# Side-chain edits to a minibinder against gas vesicle protein G

The target was gas vesicle protein G from a Streptomyces species, in a sequence that may represent a single domain of the protein.

Target sequence: MGLLGELLLLPAAPLRGTAWVLRQVVAEAERQYYDPAAVQRELARLNELLEAGEIDEEEFDRREDELLDRLEKGPRQS

The binder was a helical miniprotein of 67 residues.

Starting sequence: SEAREIVARLLETAAEEIERVGPEGALEVFAATSHRVRDVAEAAGDEELYEEAMRFLRAEIRRKLRQ

Computed backbone of the complex, before any changes:
């Protein structure tokens, strides 16, 4: 087995561990994105913007719907 | 149907809990209930049930968040 063949075999073990780590990172990012606490903080921020006159009620309703869609986990929609 | 009875009980329980807890807890109930309703509706092949249930649940959570 030549050097090139041995070099190709070396990445296999780290690649399996890397794939597992990447799946854990993606899973954690999804938990944070869909986290009700994070959604509540964003809603509180939207309320501040509404009270300050930075957004109107129509925009508040739209953004509120987007946050609720996040919790509903709509990625399965097409 | 049985699926509609199951969903009705899920929504009733969710509405009561949403009213009882604070906004963050209410959002947790909303998320969990929406997933359970989806599971029931998918198992029954009843997309209309899912859409009807989600309209109710969204109305409940919106009312809570705007208190």
């Amino acid at each position: 087995m030549g050097l090139l063949g041995e070099l190709l075999l070396l990445p296999a073990a780290p690649l399996r561990g890397t794939a597992w780590v990447l799946r854990q990172v993606v899973a954690e990012a999804e938990r944070q994105y869909y986290d009700p606490a994070a959604v509540q903080r964003e809603l509180a921020r939207l309320n501040e913007l509404l009270e300050a006159g930075e957004i109107d009620e129509e925009e508040f309703d739209r953004r509120e719907d987007e946050l609720l869609d996040r919790l509903e986990k709509g990625p399965r929609q097409s | 149907s049985e699926a509609r009875e199951i969903v009705a009980r899920l929504l009733e329980t969710a509405a009561e809990e949403i009213e009882r807890v604070g906004p963050e807890g209410a959002l947790e109930v909303f998320a969990a209930t929406s997933h359970r309703v989806r599971d029931v509706a998918e198992a029954a092949g009843d997309e209309e049930l899912y859409e009807e249930a989600m309209r109710f649940l969204r109305a409940e959570i919106r009312r809570k968040l705007r208190q």

The site on the target was mostly helical. It combined nonpolar residues (Pro36, Ala37, Val39, Leu43, Phe60, Leu68 and Leu71) with polar Gln40, an acidic stretch (Asp61, Glu64, Asp65, Asp69 and Glu72) and a loop containing Gly74, Pro75 and Arg76. The binder faced it with its second and third helices.

Each variant was built on and compared with the best design so far, termed the parent. All structures and binding outcomes were predicted by computation, and none was measured.

## Tyr50→Ala

The edit Tyr50→Ala, in helix 3, left predicted binding essentially unchanged. The tyrosine's hydrogen bond to target Glu72 disappeared, while binder Arg38 gained a salt bridge to that glutamate, possibly in compensation. The starting design remained the parent.

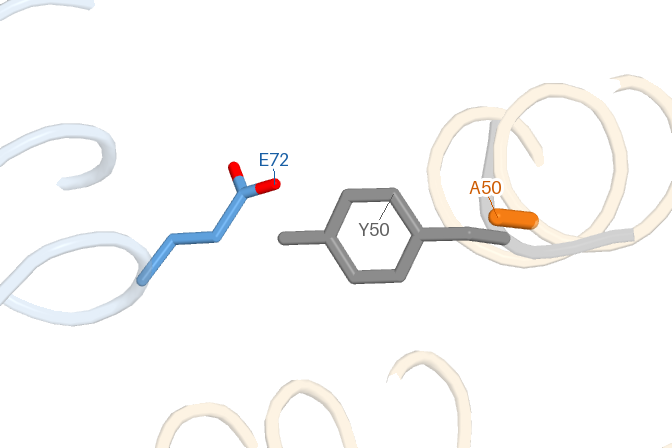
Tyr50→Ala beside target Glu72, with the old side chain in gray, the new one in orange and the target residue in blue. Throughout, dashed lines are the polar contacts of just the one model drawn; some don't hold up in repeat predictions, and the text doesn't count them.

## Glu24→Leu

In helix 2, Glu24→Leu was predicted to boost binding. Glutamate had rested against target Ala37, whereas leucine covered both Pro36 and Ala37. These nonpolar residues offer a carboxylate no partner, so a hydrocarbon side chain probably suited them better. Binder His35 also gained a hydrogen bond to the backbone of target Gly74. This variant became the parent.

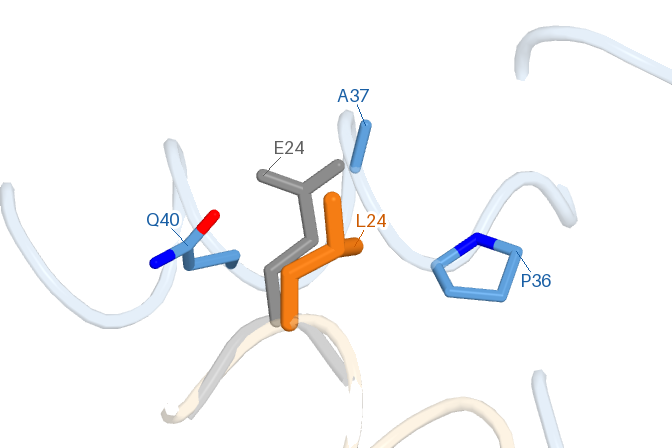
Glu24→Leu with target Pro36, Ala37 and Gln40.

## Leu24→Ser

At the same position, Leu24→Ser diminished predicted binding. Serine touched target Gln40 but gave up Pro36 and Ala37, supporting the inference that nonpolar coverage of this patch mattered. Leu24 was retained.

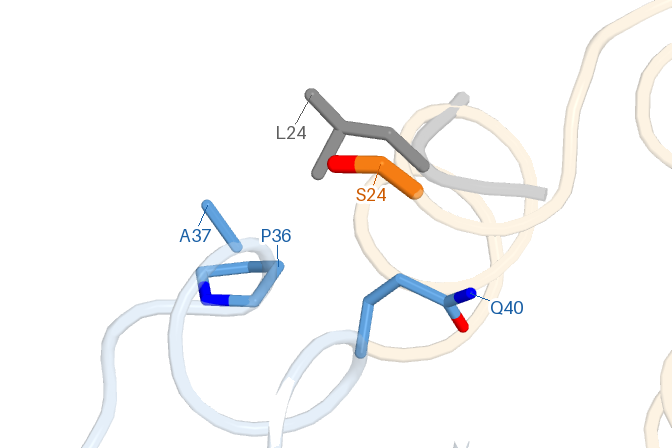
Leu24→Ser with target Pro36, Ala37 and Gln40.

## Phe30→Tyr and His35→Gln

Together, the helix 2 edits Phe30→Tyr and His35→Gln made little difference to computed binding. Tyrosine preserved the ring's packing against target Leu68 and Leu71 and added Glu72. Histidine had touched target Arg76 and hydrogen-bonded to the backbone of Leu71, Glu72 and Gly74, whereas glutamine only grazed Gly74 and Pro75. The two effects could not be separated, and neither edit was kept.

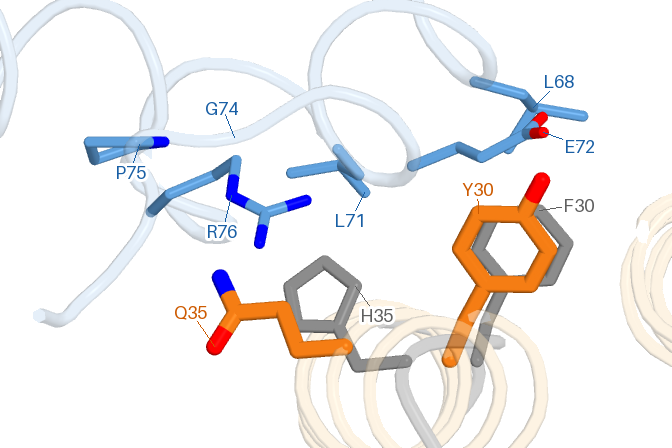
Phe30→Tyr and His35→Gln with target Leu68, Leu71, Glu72 and Gly74 to Arg76.

## Leu65→Arg

Leu65→Arg, near the end of helix 3, was predicted to diminish binding. Arginine formed salt bridges with target Glu57, Asp61 and Glu64 and lay against Phe60, but it abandoned the leucine's contact with target Leu43. Binder Arg66 also lost its bridge to target Glu64. Exposed ion pairs compete with water and may not have repaid the lost hydrophobic contact. Leu65 stayed.

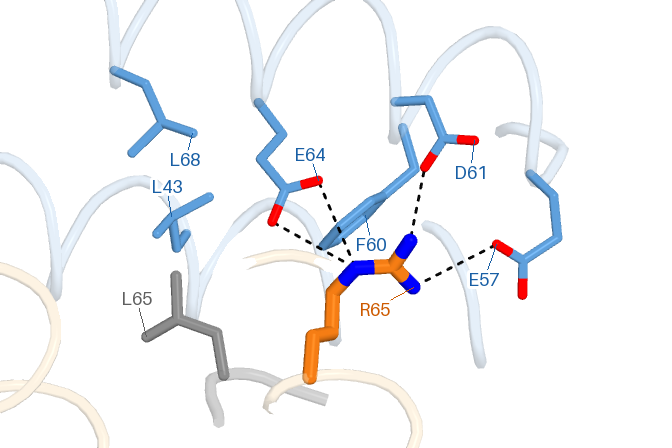
Leu65→Arg with target Leu43, Glu57, Phe60, Asp61, Glu64 and Leu68.

## Ala31→Ile

Modelled binding was diminished by Ala31→Ile in helix 2. Isoleucine kept the alanine's contact with target Leu71 and reached Pro36, yet binder Leu27 lost target Leu43 and binder Ser34 lost target Glu72. The bulky, branched side chain may have held its neighbors away from the surface. The edit was discarded.

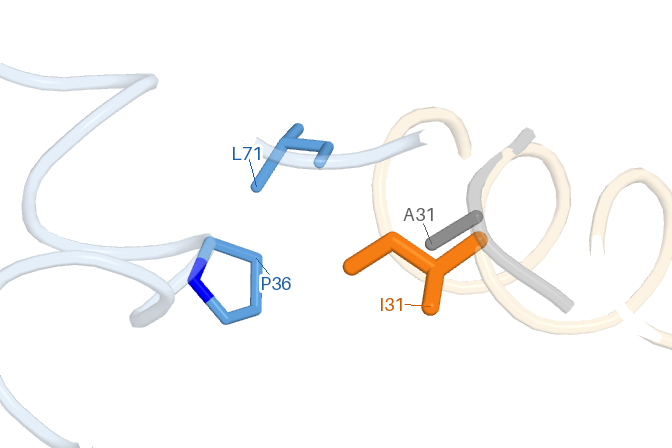
Ala31→Ile with target Pro36 and Leu71.

## Tyr50→Asn

With Tyr50→Asn, predicted binding stayed level with the parent, which was retained. Like alanine, the short asparagine lost the hydrogen bond to target Glu72 and found no lasting replacement. Both results suggested that this bond was dispensable.

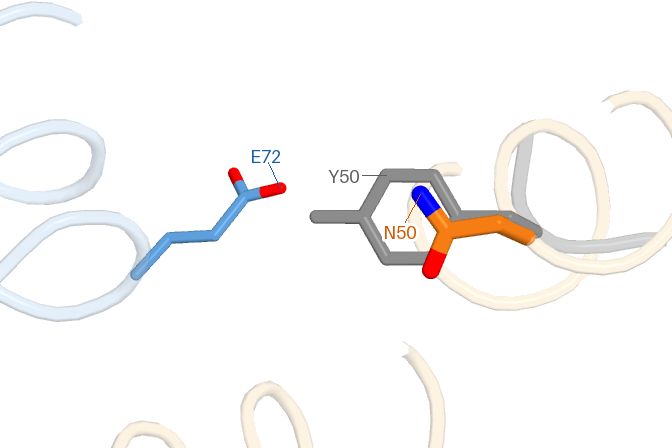
Tyr50→Asn with target Glu72.

## Arg58→Phe

The helix 3 edit Arg58→Phe was predicted to diminish binding sharply. Arginine had formed salt bridges with target Asp65, Asp69 and Glu72 while lying against Leu68. The variant could not be placed reliably on the target, so its contacts were uncertain, but removing a positive charge from this acidic cluster was a plausible cause. Arg58 was kept.

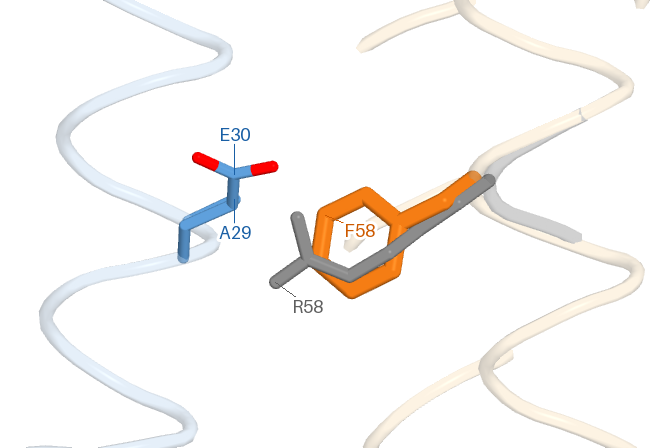
Arg58→Phe with target Ala29 and Glu30, the old binder superimposed on the new pose.

## Phe30→Val

Phe30→Val had no appreciable effect on expected binding and was not adopted. Valine held on to target Leu71 and exchanged Leu68 for Glu72, while binder His35 lost its hydrogen bonds to the target backbone. Neither the aromatic ring nor those bonds appeared essential.

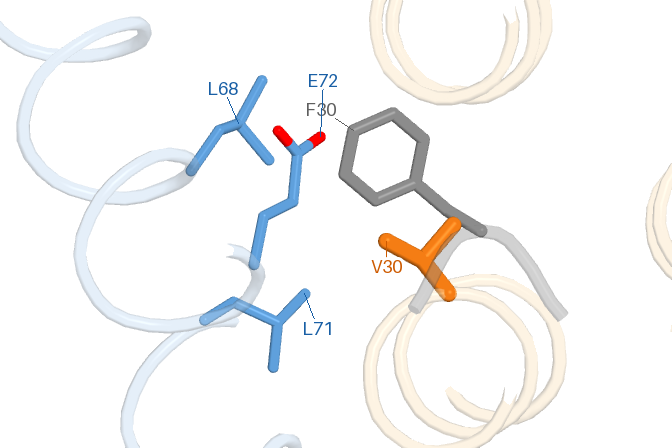
Phe30→Val with target Leu68, Leu71 and Glu72.

## Arg58→Ile

Arg58→Ile greatly diminished predicted binding and was rejected. Again, no trustworthy arrangement of the complex emerged. Neither an aromatic nor an aliphatic residue had substituted for arginine, which suggested that its charge and reach toward the target's acids mattered more than nonpolar contact with target Leu68.

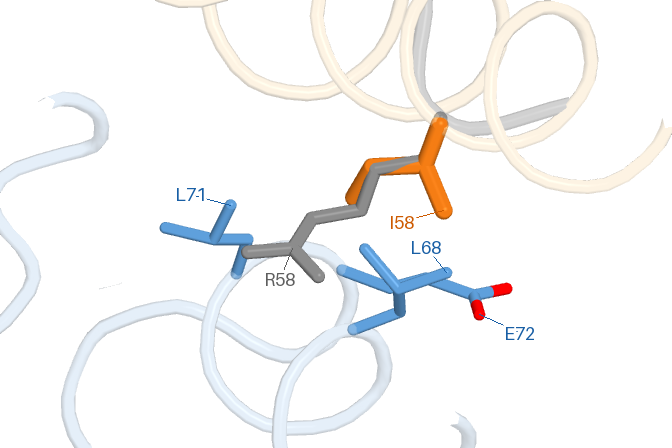
Arg58→Ile with target Leu68, Leu71 and Glu72, the old binder superimposed on the new pose.

## Met54→Asn

In helix 3, Met54→Asn left computed binding about where it was. Methionine had leaned on target Glu72, which asparagine scarcely reached, and binder Arg38 gained a salt bridge to it. Packing against a charged side chain may have been worth little. The parent was unchanged.

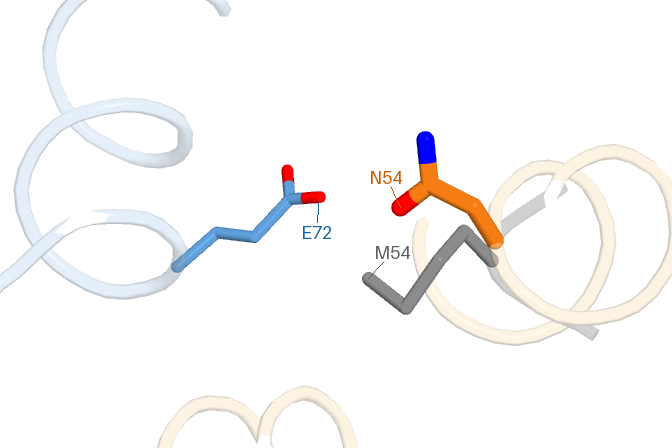
Met54→Asn with target Glu72.

## Leu27→Arg

Binding was predicted to diminish severely with Leu27→Arg in helix 2. Leucine had nestled among target Val39, Gln40, Leu43 and Leu71, and the variant had no dependable pose. A long, charged side chain was probably hard to accommodate in this largely nonpolar setting, where it would have to shed water. Leu27 was retained.

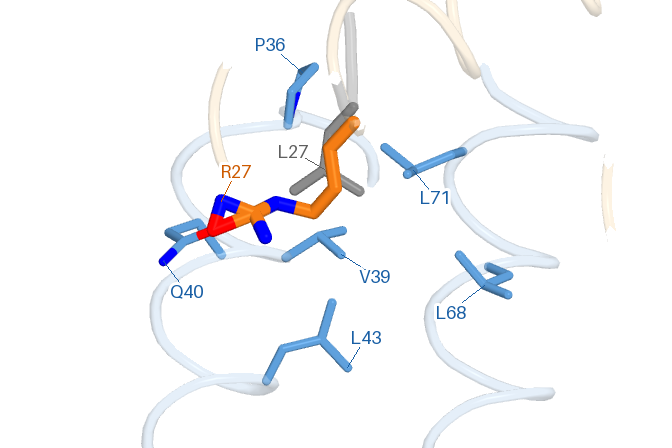
Leu27→Arg with target Pro36, Val39, Gln40, Leu43, Leu68 and Leu71.

## Ser34→Ala

Ser34→Ala, in helix 2, was neutral for predicted binding and was not carried forward. Alanine sat against target Glu72 as serine had, implying that the hydroxyl contributed little.

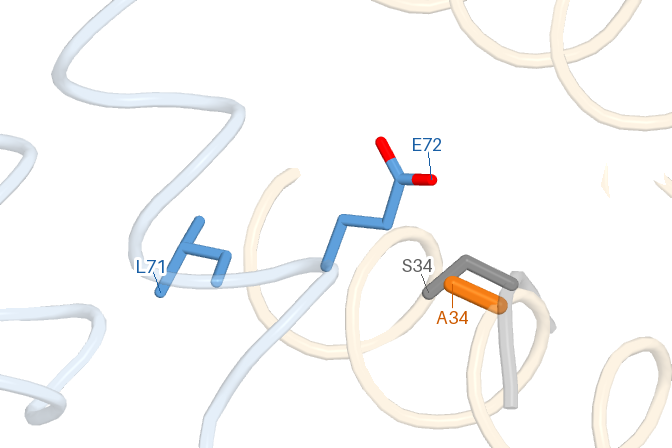
Ser34→Ala with target Leu71 and Glu72.

## His35→Glu

The His35→Glu variant was expected to bind about as well as the parent. Glutamate traded the histidine's hydrogen bonds to the target backbone for a salt bridge with target Arg76. This loop-facing position seemed to tolerate quite different polar side chains, and His35 stayed.

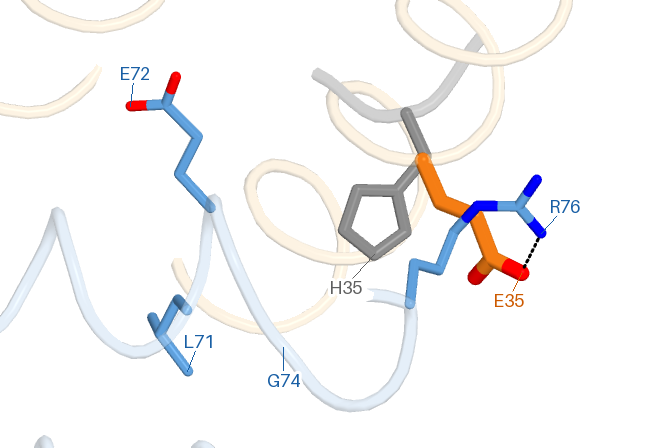
His35→Glu with target Leu71, Glu72, Gly74 and Arg76.

## Ile61→Phe

Ile61→Phe, in helix 3, was predicted to diminish binding by a wide margin. Phenylalanine kept the contact with target Leu68 and extended to Leu43, but binder Leu65 lost its own contact with that leucine. The salt bridge from binder Asp39 to target Arg76 also disappeared. The rigid ring may have crowded a closely fitted region despite being suitably hydrophobic. Ile61 was kept.

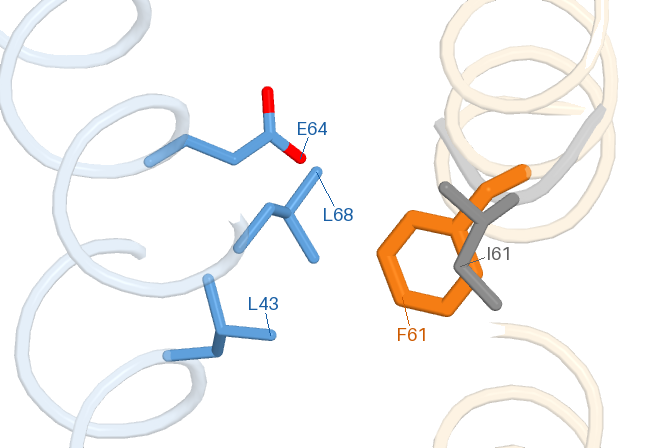
Ile61→Phe with target Leu43, Glu64 and Leu68.

## Pro23→Val

Near the start of helix 2, Pro23→Val boosted predicted binding. Proline had only brushed target Gln40, whereas valine packed against it, and no other contact changed. A closer fit beside binder Leu24 and Leu27 was a plausible explanation, although releasing proline's constraint on the backbone could also have contributed. This variant, carrying Val23 and Leu24, became the parent.

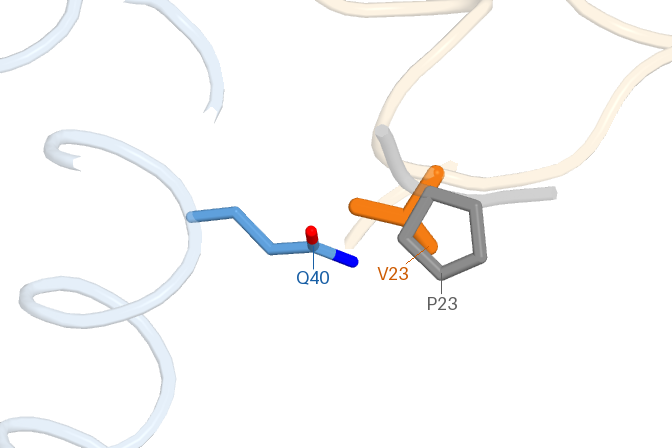
Pro23→Val with target Gln40.

## Val37→Ile

Modelled binding was indifferent to Val37→Ile in helix 2. Neither side chain made sustained contact with the target, so the extra carbon presumably had little to offer the interface. Contacts shifted elsewhere without net benefit, and the edit was dropped.

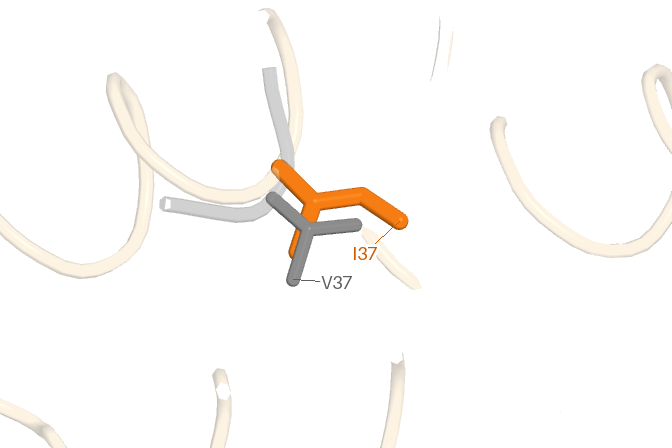
Val37→Ile, with no target residue near enough to be drawn.

## Leu24→His

Leu24→His was predicted to diminish binding. Histidine still touched target Pro36 and Ala37 and even added a hydrogen bond to Gln40. However, binder Leu27 lost target Val39, and binder Arg62 lost its salt bridge to target Glu64. As with glutamate and serine, a polar side chain appeared to suit this patch less well than leucine, which was retained.

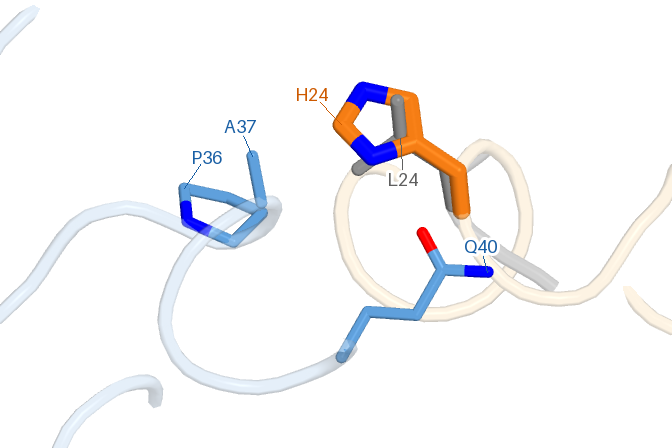
Leu24→His with target Pro36, Ala37 and Gln40.

## Ala32→Glu and Glu51→Arg

Combining Ala32→Glu in helix 2 with Glu51→Arg in helix 3 gave a slight predicted boost to binding. Alanine had made marginal contact with target Gln77, but Glu32 did not engage the target steadily, nor did either residue at position 51. Binder Phe30 gained a contact with target Glu72. The contacts did not clearly explain the result, and neither edit could be credited alone. Both were carried forward.

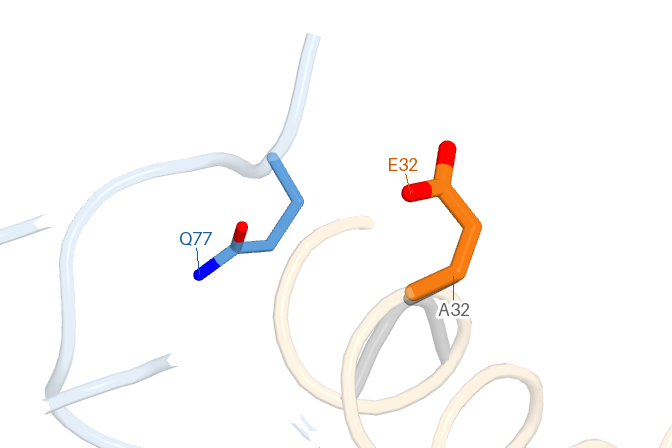
Ala32→Glu with target Gln77.

## The resulting design and the target's preferences

The best design combined Pro23→Val, Glu24→Leu, Ala32→Glu and Glu51→Arg. It was predicted to bind far better than the starting design, and its interface was modelled with confidence.

Final sequence: SEAREIVARLLETAAEEIERVGVLGALEVFAETSHRVRDVAEAAGDEELYREAMRFLRAEIRRKLRQ

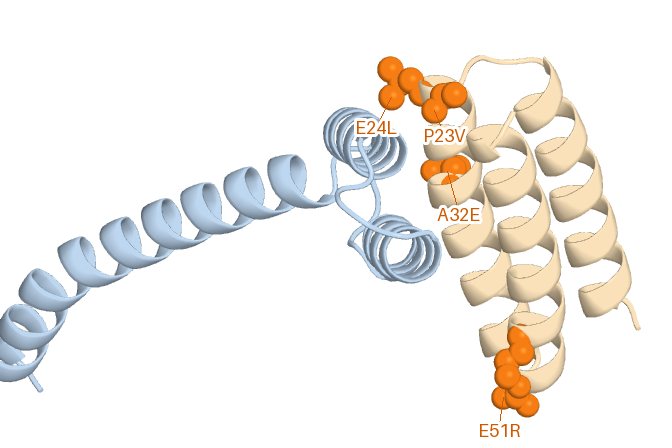
The whole final complex, with the target in pale blue, the binder in pale orange and the side chains that differ from the start as orange spheres.

The predictions favored a closely fitted hydrophobic face flanked by positive charge. Binder Leu27 appeared to anchor the nonpolar part, against target Val39, Leu43 and Leu71, and binder Arg58 the charged part, among target Asp65, Asp69 and Glu72. Leucine at binder position 24 and valine at 23 extended the packing over target Pro36, Ala37 and Gln40, while binder Ile61 and Leu65 met target Leu68 and Leu43, respectively. Binder Arg62 and Arg66 also paired with the acidic stretch, although neither was tested by an edit. Binder positions 30, 34, 35, 37, 50 and 54 tolerated the replacements tried.

The predictions disfavored polar side chains at binder position 24, arginine at 27 or 65, hydrophobic replacements for Arg58, and added bulk at 31 or 61. They favored keeping the central residues at their existing size and chemistry while adding moderately sized nonpolar side chains at the start of helix 2.